Student: What is the starting design, and how does it sit on its target?

The target is bacterial 7,8-dihydroneopterin aldolase: MDKIIVKGLRVFAYHGVNAEEKRDGQHFIIDLTASVDLSAACASDSIDDTVSYAKIMKTAIRVMTEQSYDLLERVAQRVAEQIFQEYPAVVELEVLLMKPEAPIQAEFEYTAVSITRKRSDFD

The starting design is a 67-residue minibinder: VSDRELLDFEADDQEGFLERLLDNARHWYEYFVARGDAVNAEMERRFMEQIRARLAEVRIENALRNR

The two are predicted to dock like this:
Amino acid sequence: MDKIIVKGLRVFAYHGVNAEEKRDGQHFIIDLTASVDLSAACASDSIDDTVSYAKIMKTAIRVMTEQSYDLLERVAQRVAEQIFQEYPAVVELEVLLMKPEAPIQAEFEYTAVSITRKRSDFD
Amino acid sequence: VSDRELLDFEADDQEGFLERLLDNARHWYEYFVARGDAVNAEMERRFMEQIRARLAEVRIENALRNR
């Protein structure tokens, strides 16, 4: 199925279970892959026949910043829920939510949660 | 996606989001400065200027609407 991709979306937010995460916040990176049938837009060259990835980015930023959660799994789920609610043409969404500053005494580039949700998962 | 697309809002719901976006850009500016990433730090600094300019416009638009 055709896809709209947002890669490397930079967000600062206060998600996490640790008190320091809730107090100080940290940097997150988000990849979104939305499954959308683009055949109409490909044929028509009409903006009305597609889904704006700028609007998808705005929705993700809003969800990430207007409330904090303990678990990345919950945050990723909330992002997916809101994108399905606001963009009816999206039938599947992959969310990779990366946490490069996780407070763990180890060397790593990031820890992350990756979820895939279908619109039907929210019935 | 261009910076203009992210800043293009309907007037009545923009101010709070733009304030969060400005705070977001500031945190990422500081992140890149701390790591010596001058290129990305400068990109974030310029984005902050764009957000501030758009925020000023939105505040005027909202004030006129509230008359």
């Amino acid at each position: 199925m055709d896809k709209i991709i947002v890669k490397g979306l930079r967000v600062f937010a206060y998600h996490g279970v640790n008190a320091e995460e809730k107090r100080d916040g940290q940097h997150f990176i988000i990849d979104l892959t939305a499954s959308v049938d683009l055949s109409a837009a490909c044929a028509s060259d009409s903006i009305d026949d597609t889904v704006s990835y700028a609007k998808i980015m705005k929705t993700a930023i809003r969800v990430m910043t207007e409330q904090s959660y303990d678990l990345l799994e919950r945050v990723a789920q909330r992002v997916a829920e809101q994108i399905f609610q606001e963009y009816p043409a999206v039938v599947e969404l992959e969310v990779l939510l990366m946490k490069p500053e996780a407070p763990i005494q180890a060397e790593f580039e990031y820890t992350a949660v990756s979820i895939t949700r279908k619109r039907s998962d929210f019935d | 996606v261009s910076d203009r697309e992210l800043l293009d809002f309907e007037a009545d719901d923009q101010e709070g989001f733009l304030e969060r976006l400005l705070d977001n850009a500031r945190h990422w500016y500081e992140y890149f400065v701390a790591r010596g990433d001058a290129v990305n730090a400068e990109m974030e600094r310029r984005f902050m200027e764009q957000i501030r300019a758009r925020l000023a416009e939105v505040r005027i638009e909202n004030a006129l609407r509230n008359r």

Tutor: Every structure and binding outcome here is computed, not measured. The binder's second helix spans two target surfaces. Its Phe17, Arg20 and Leu21 meet the helical stretch carrying Lys58, Ile61 and Thr65, while its Asn24, His27, Trp28, Tyr31 and Phe32 lie against strands carrying Arg10, Phe12 and the target's own His27. The binder's first helix touches Lys58, and its third reaches Arg10.

Student: Is the binder worse with tryptophan in place of its Phe17, lysine in place of Arg20 and leucine in place of Glu44?

Tutor: Yes, it is predicted to bind far worse, with no reliable placement on the target. In the parent sequence, our best design so far, Phe17 rests on the target's Lys58, Ile61 and Arg62, Arg20 hydrogen-bonds to its Thr65, and Glu44 forms a salt bridge with its Arg10. Extra bulk, altered hydrogen bonding or the lost charge could each contribute.

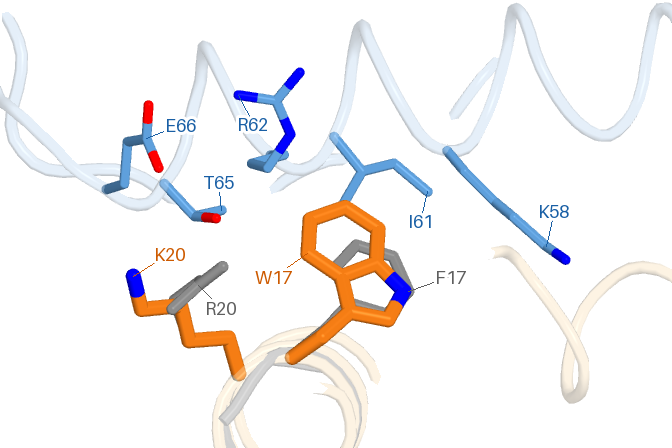
Tryptophan at 17 and lysine at 20, overlaid on the parent's pose near target Lys58, Ile61 and Thr65, with old side chains gray, new ones orange and target residues blue. These views use one predicted model apiece and draw its polar contacts as dashes; the text counts only contacts that most of the models share.

Student: How does asparagine in place of the binder's Gln14 compare?

Tutor: It probably outperforms the parent sequence, and it is carried forward. Neither amide keeps a steady target contact from this loop, and the binder's Val1 leaves the target's Tyr53, Ala54 and Met57. The contacts do not explain the gain.

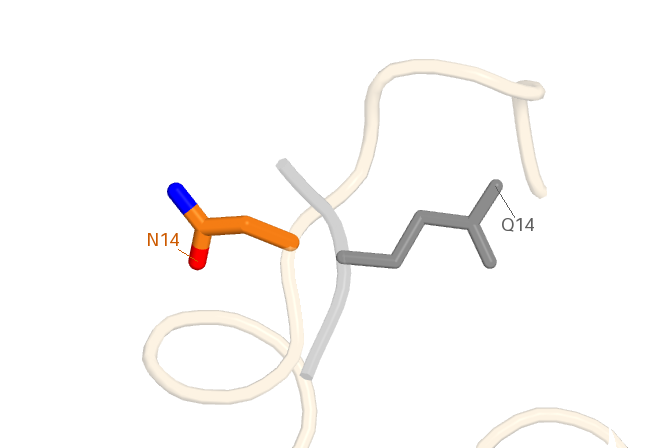
Asparagine in place of Gln14, with no target residue close enough to draw.

Student: Does phenylalanine in place of the binder's Met43 improve, impair or maintain binding?

Tutor: It likely impairs binding, so the parent sequence stays. Methionine here in the third helix has no lasting target contact, and the ring only grazes the target's Arg10. The binder's Trp28 gains a hydrogen bond to the backbone of target Val11, which leaves the decline unexplained.

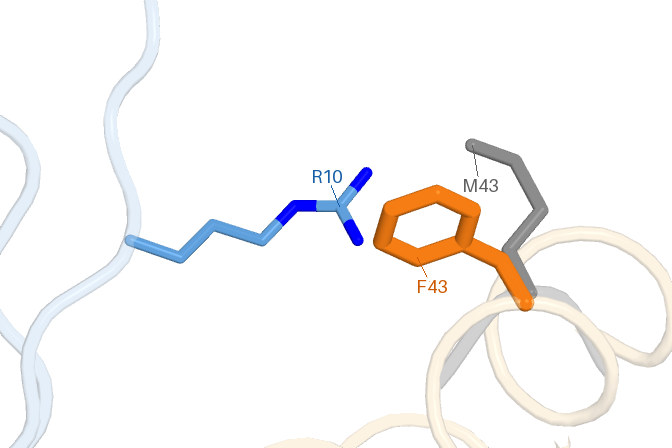
Phenylalanine in place of Met43, beside target Arg10.

Student: Is the candidate with alanine in place of the binder's Val58 predicted to be better?

Tutor: No, it is predicted to be comparable, and valine stays. Neither side chain engages the target from this third-helix position, so trimming it plausibly matters little.

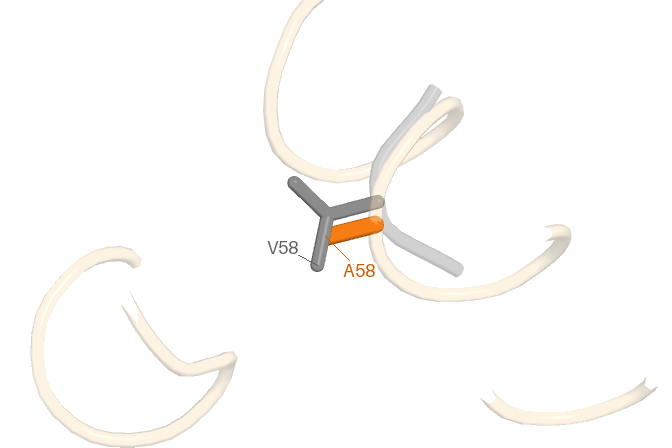
Alanine in place of Val58, with no target residue within drawing range.

Student: Do serine in place of the binder's Asn24 and phenylalanine in place of Met43 loosen its hold?

Tutor: No, the predicted hold becomes firmer, and both enter the parent sequence. Asn24 hydrogen-bonds to the target backbone at Arg10 and Phe12 and touches Val11. Serine keeps the Phe12 bond and nestles against that residue, while Phe43 again just brushes Arg10. New hydrogen bonds link the binder's Arg20 and Trp28 to the backbones of target Thr65 and Val11, respectively, and its Asp23 to target Tyr14. Since Phe43 alone fares worse, serine seems responsible, perhaps because its smaller size lets the helix settle better.

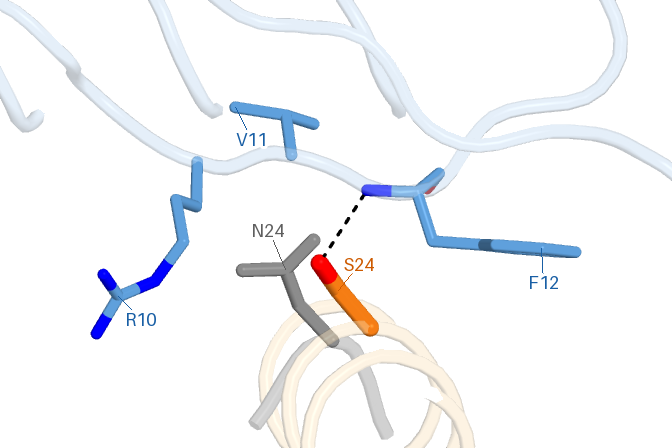
Serine in place of Asn24, beside target Arg10, Val11 and Phe12.

Student: Is the binder worse with methionine in place of its Phe17 and phenylalanine in place of its His27?

Tutor: Yes, predicted binding is far worse, and no dependable pose emerges. Methionine gives up the flat ring lying against the target's Lys58, Ile61 and Arg62. Phenylalanine removes the ring nitrogens of a histidine that rests on target Phe12. Either change could be at fault.

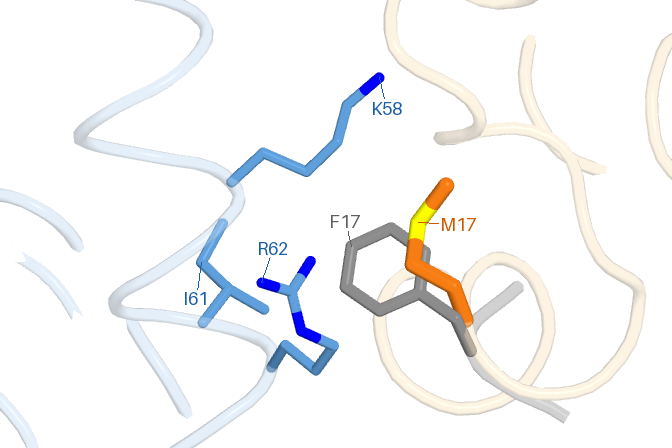
Methionine in place of Phe17, overlaid on the parent's pose near target Lys58, Ile61 and Arg62.

Student: How does the binder fare with tryptophan in place of Asp13, valine in place of Leu21 and tyrosine in place of Trp28?

Tutor: It probably underperforms the parent sequence by a wide margin. In the loop, Asp13's salt bridge to target Lys58 becomes simple packing. The shorter valine hardly reaches target Ile61. Tyrosine keeps Trp28's contacts with the target's Arg10, Val11 and His27, but trades Ile29 for Phe12 and hydrogen-bonds to the backbone of Phe28 instead of Val11. Lost charge pairing and looser hydrophobic packing may both count.

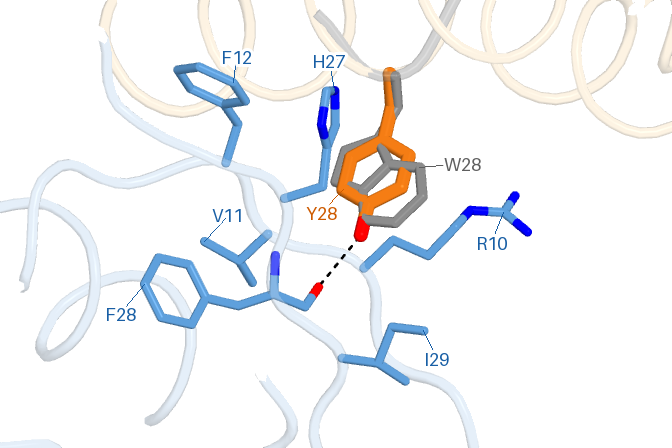
Tyrosine in place of Trp28, among target Arg10, Val11, Phe12, His27, Phe28 and Ile29.

Student: What is your estimate for tryptophan in place of the binder's His27?

Tutor: It likely impairs binding severely, leaving no trustworthy pose. The histidine lies on target Phe12, and its backbone hydrogen-bonds to the target's His27. As this replacement comes alone, the position is clearly sensitive, perhaps because a double ring cannot fit there.

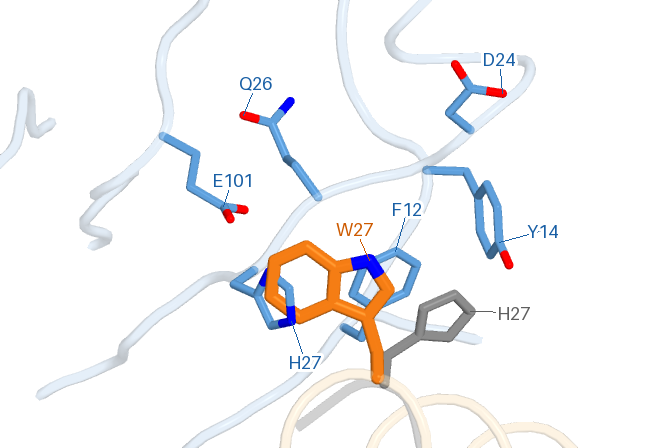
Tryptophan in place of binder His27, overlaid on the parent's pose near target Phe12, Tyr14 and His27.

Student: Do isoleucine in place of the binder's Phe9 and glutamine in place of Asn40 make a better candidate?

Tutor: No, the two designs are predicted to be comparable, so neither replacement is kept. Isoleucine leans on target Lys58 as phenylalanine does. The longer glutamine turns a glancing contact with target Arg10 into a hydrogen bond, and the backbone of binder Glu5 bonds to Lys58. Added hydrogen bonds need not pay, possibly because water already satisfies such groups.

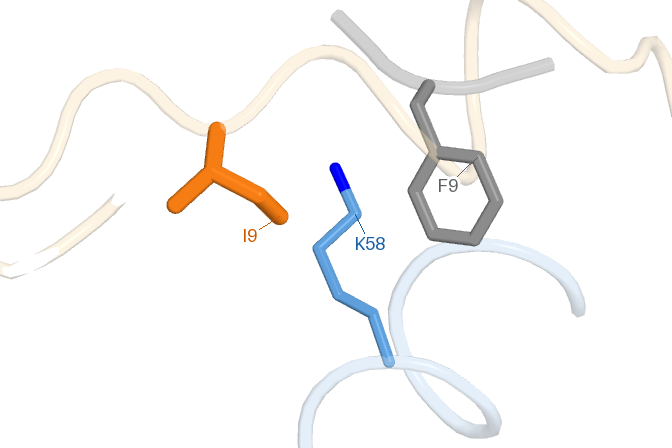
Isoleucine in place of Phe9 beside target Lys58, with the old binder overlaid on the new pose.

Student: Is the hold reduced by lysine in place of the binder's Leu21 and glutamine in place of Tyr31?

Tutor: Yes, the predicted hold is greatly reduced, and the binder's position becomes uncertain. Leu21 covers the target's Ile61, and Tyr31 lies against the target's His27. A charge facing isoleucine seems unfavorable, but so does losing the aromatic ring, and this candidate cannot separate them.

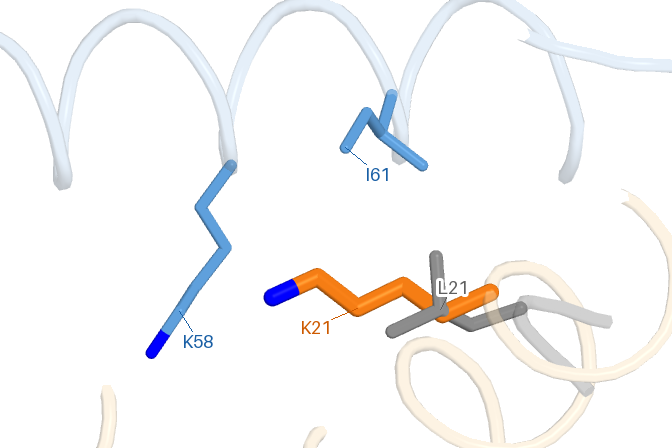
Lysine in place of Leu21, overlaid on the parent's pose near target Lys58 and Ile61.

Student: Is the binder worse with tyrosine in place of its Arg20 and threonine in place of Tyr31?

Tutor: Yes, it is expected to bind far worse, with no convincing pose. Arg20 hydrogen-bonds to both the side chain and backbone of target Thr65 and lies along Glu66, an arrangement a rigid ring may not reproduce. Threonine may also be too short to reach the target's His27.

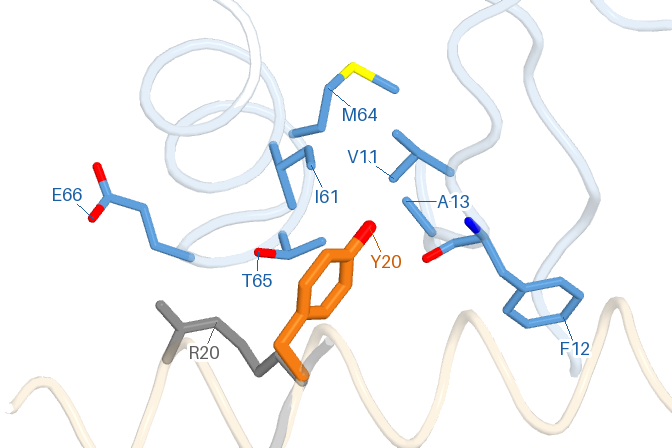
Tyrosine in place of Arg20, overlaid on the parent's pose near target Ile61, Thr65 and Glu66.

Student: How does phenylalanine in place of the binder's Asp23 compare?

Tutor: It probably matches the parent sequence, and aspartate stays. The hydrogen bond to target Tyr14 gives way to packing against Phe12 and Tyr14. That looks like an even trade, as tyrosine offers both a hydroxyl and a ring.

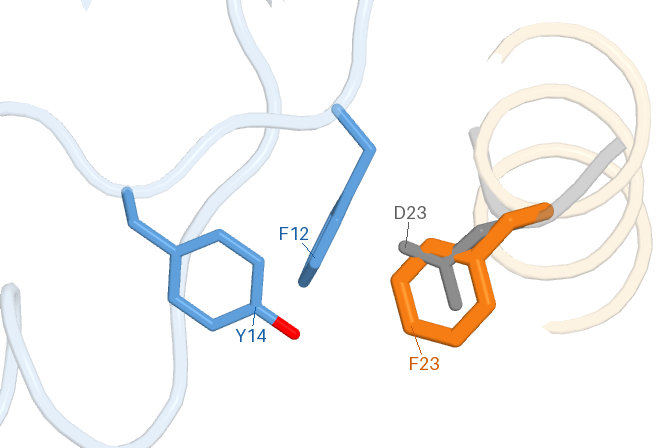
Phenylalanine in place of Asp23, beside target Phe12 and Tyr14.

Student: Does histidine in place of the binder's Arg20 improve, impair or maintain binding?

Tutor: It likely impairs binding and is not kept. Histidine still touches target Thr65 and bonds to its backbone, but loses the bond to its side chain and the contact with Glu66. The binder's Phe9 also leaves target Lys58. Arginine's reach and positive charge seem to suit this spot better.

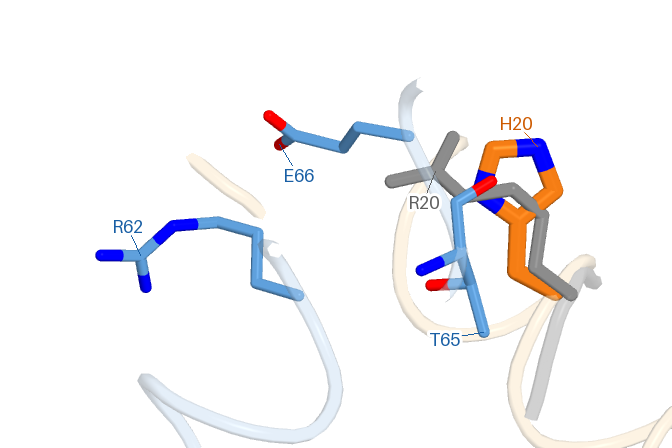
Histidine in place of Arg20, near target Arg62, Thr65 and Glu66.

Student: Is the binder better with valine in place of its Glu10, alanine in place of Glu49 and histidine in place of Gln50?

Tutor: Yes, it is predicted to be better and becomes the parent sequence. Glu10, in the first helix, only skims target Lys58, the other two in the third helix make no steady contact, and none of the new residues does either. However, the binder's Phe9 gains packing on target Ala54 and Met57, and its backbone hydrogen-bonds to Lys58. The benefit may come indirectly through that ring, though no single replacement can take the credit.

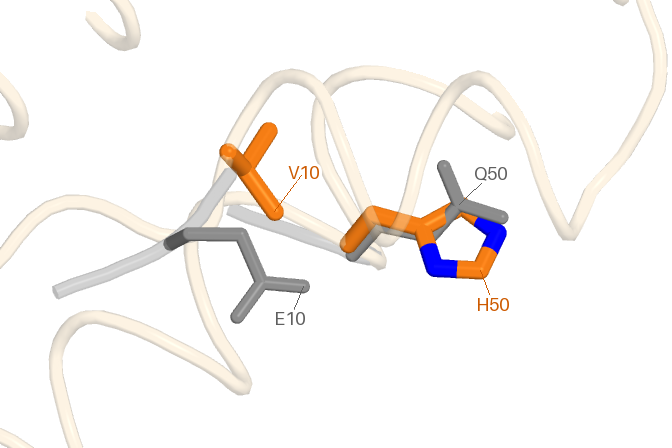
Valine in place of Glu10 and histidine in place of Gln50, with the old binder overlaid on the new pose and no target residue near enough to draw.

Student: Does the hold weaken with glutamine in place of the binder's Glu5, arginine in place of Ser24 and aspartate in place of His27?

Tutor: Yes, the predicted hold weakens sharply, and no credible pose remains. Glu5 scarcely meets target Tyr53, so suspicion falls on the other two, which both sit against target Phe12. Arginine may crowd serine's small space, while aspartate puts a charge where a ring packs.

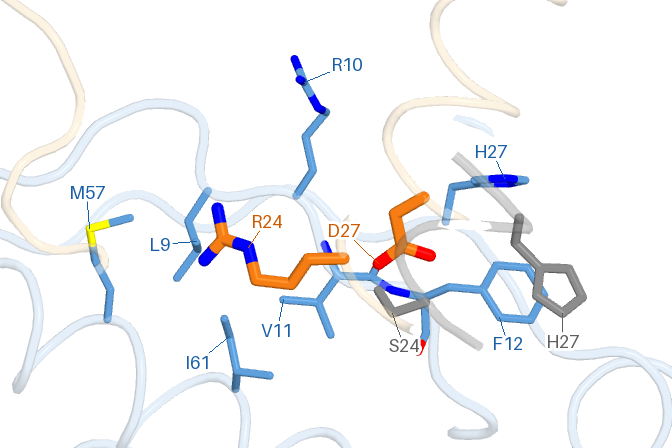
Arginine in place of Ser24 and aspartate in place of binder His27, overlaid on the parent's pose near target Val11, Phe12 and His27.

Student: Is the binder worse with aspartate in place of its Phe9, methionine in place of Phe32 and alanine in place of Phe43?

Tutor: Yes, it is predicted to bind worse. Aspartate keeps Phe9's contacts with target Lys58 and adds a salt bridge, but abandons Ala54, Met57 and Ile61. Methionine still rests on target Arg10, while alanine loses a faint touch there. Although the binder's Val1 returns to target Tyr53, Ala54 and Met57, the lost ring packing is a plausible, unproven cause.

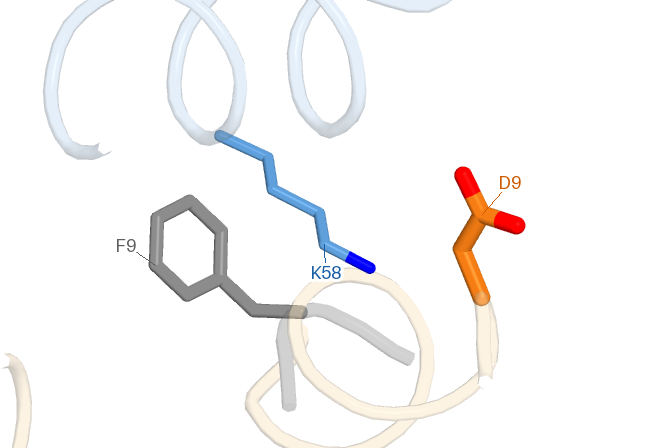
Aspartate in place of Phe9 beside target Lys58, with the old binder overlaid on the new pose.

Student: How does the binder fare with aspartate in place of Glu5, valine in place of Ala11 and isoleucine in place of Glu44?

Tutor: It probably underperforms the parent sequence. The first two lose marginal contacts with target Tyr53 and Lys58, and isoleucine cannot keep Glu44's salt bridge to target Arg10. The binder's Phe9 also loses target Ile61, and its Arg20 loses the bond to the backbone of target Thr65. A salt bridge from binder Asp13 to Lys58 apparently does not compensate.

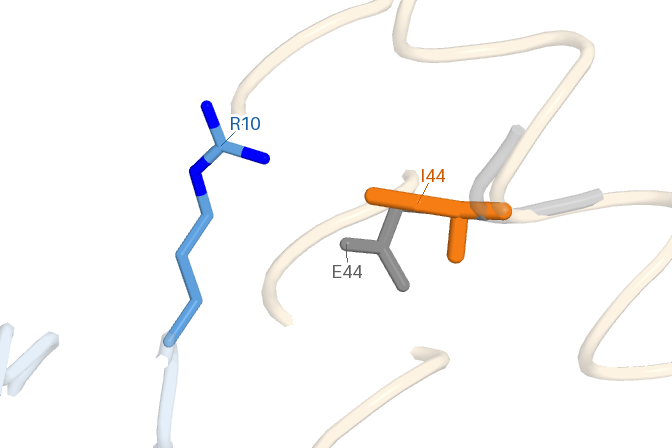
Isoleucine in place of Glu44, beside target Arg10.

Student: Which design is best overall?

Tutor: The one carrying Val10, Asn14, Ser24, Phe43, Ala49 and His50. It has a confidently modelled interface and is predicted to bind far better than the start.

Its sequence is: VSDRELLDFVADDNEGFLERLLDSARHWYEYFVARGDAVNAEFERRFMAHIRARLAEVRIENALRNR

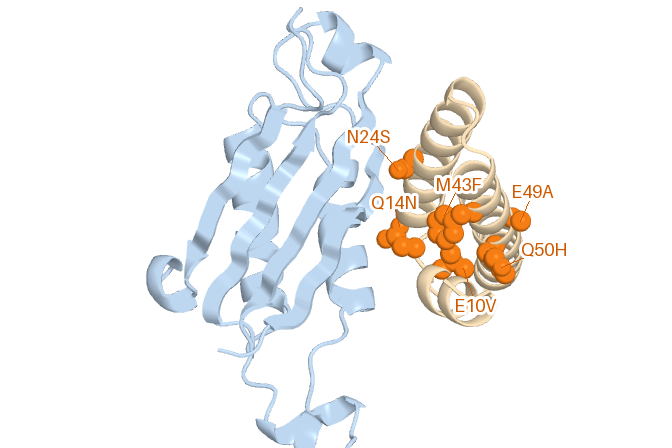
The final complex, with the target pale blue, the binder pale orange and side chains that differ from the start as orange spheres.

Student: What does this target want from a binder?

Tutor: Along the target's helical stretch, the predictions favor hydrophobic side chains at binder positions 9, 17 and 21, covering Ile61 and its neighbors, with arginine at 20 reaching Thr65 and Glu66. On the strands, they favor a small serine at 24 and histidine at 27 against target Phe12, the binder's aromatic Trp28, Tyr31 and Phe32 alongside, and glutamate at 44 pairing with target Arg10. Binder position 23 accepts either aspartate or phenylalanine.

They argue against tryptophan at binder position 27 and histidine at 20. Less certainly, because those replacements come in groups, they discourage charges at 9, 21, 24 and 27, smaller side chains at 21, 28 and 31, swapping out Phe17, and removing the charge at 44.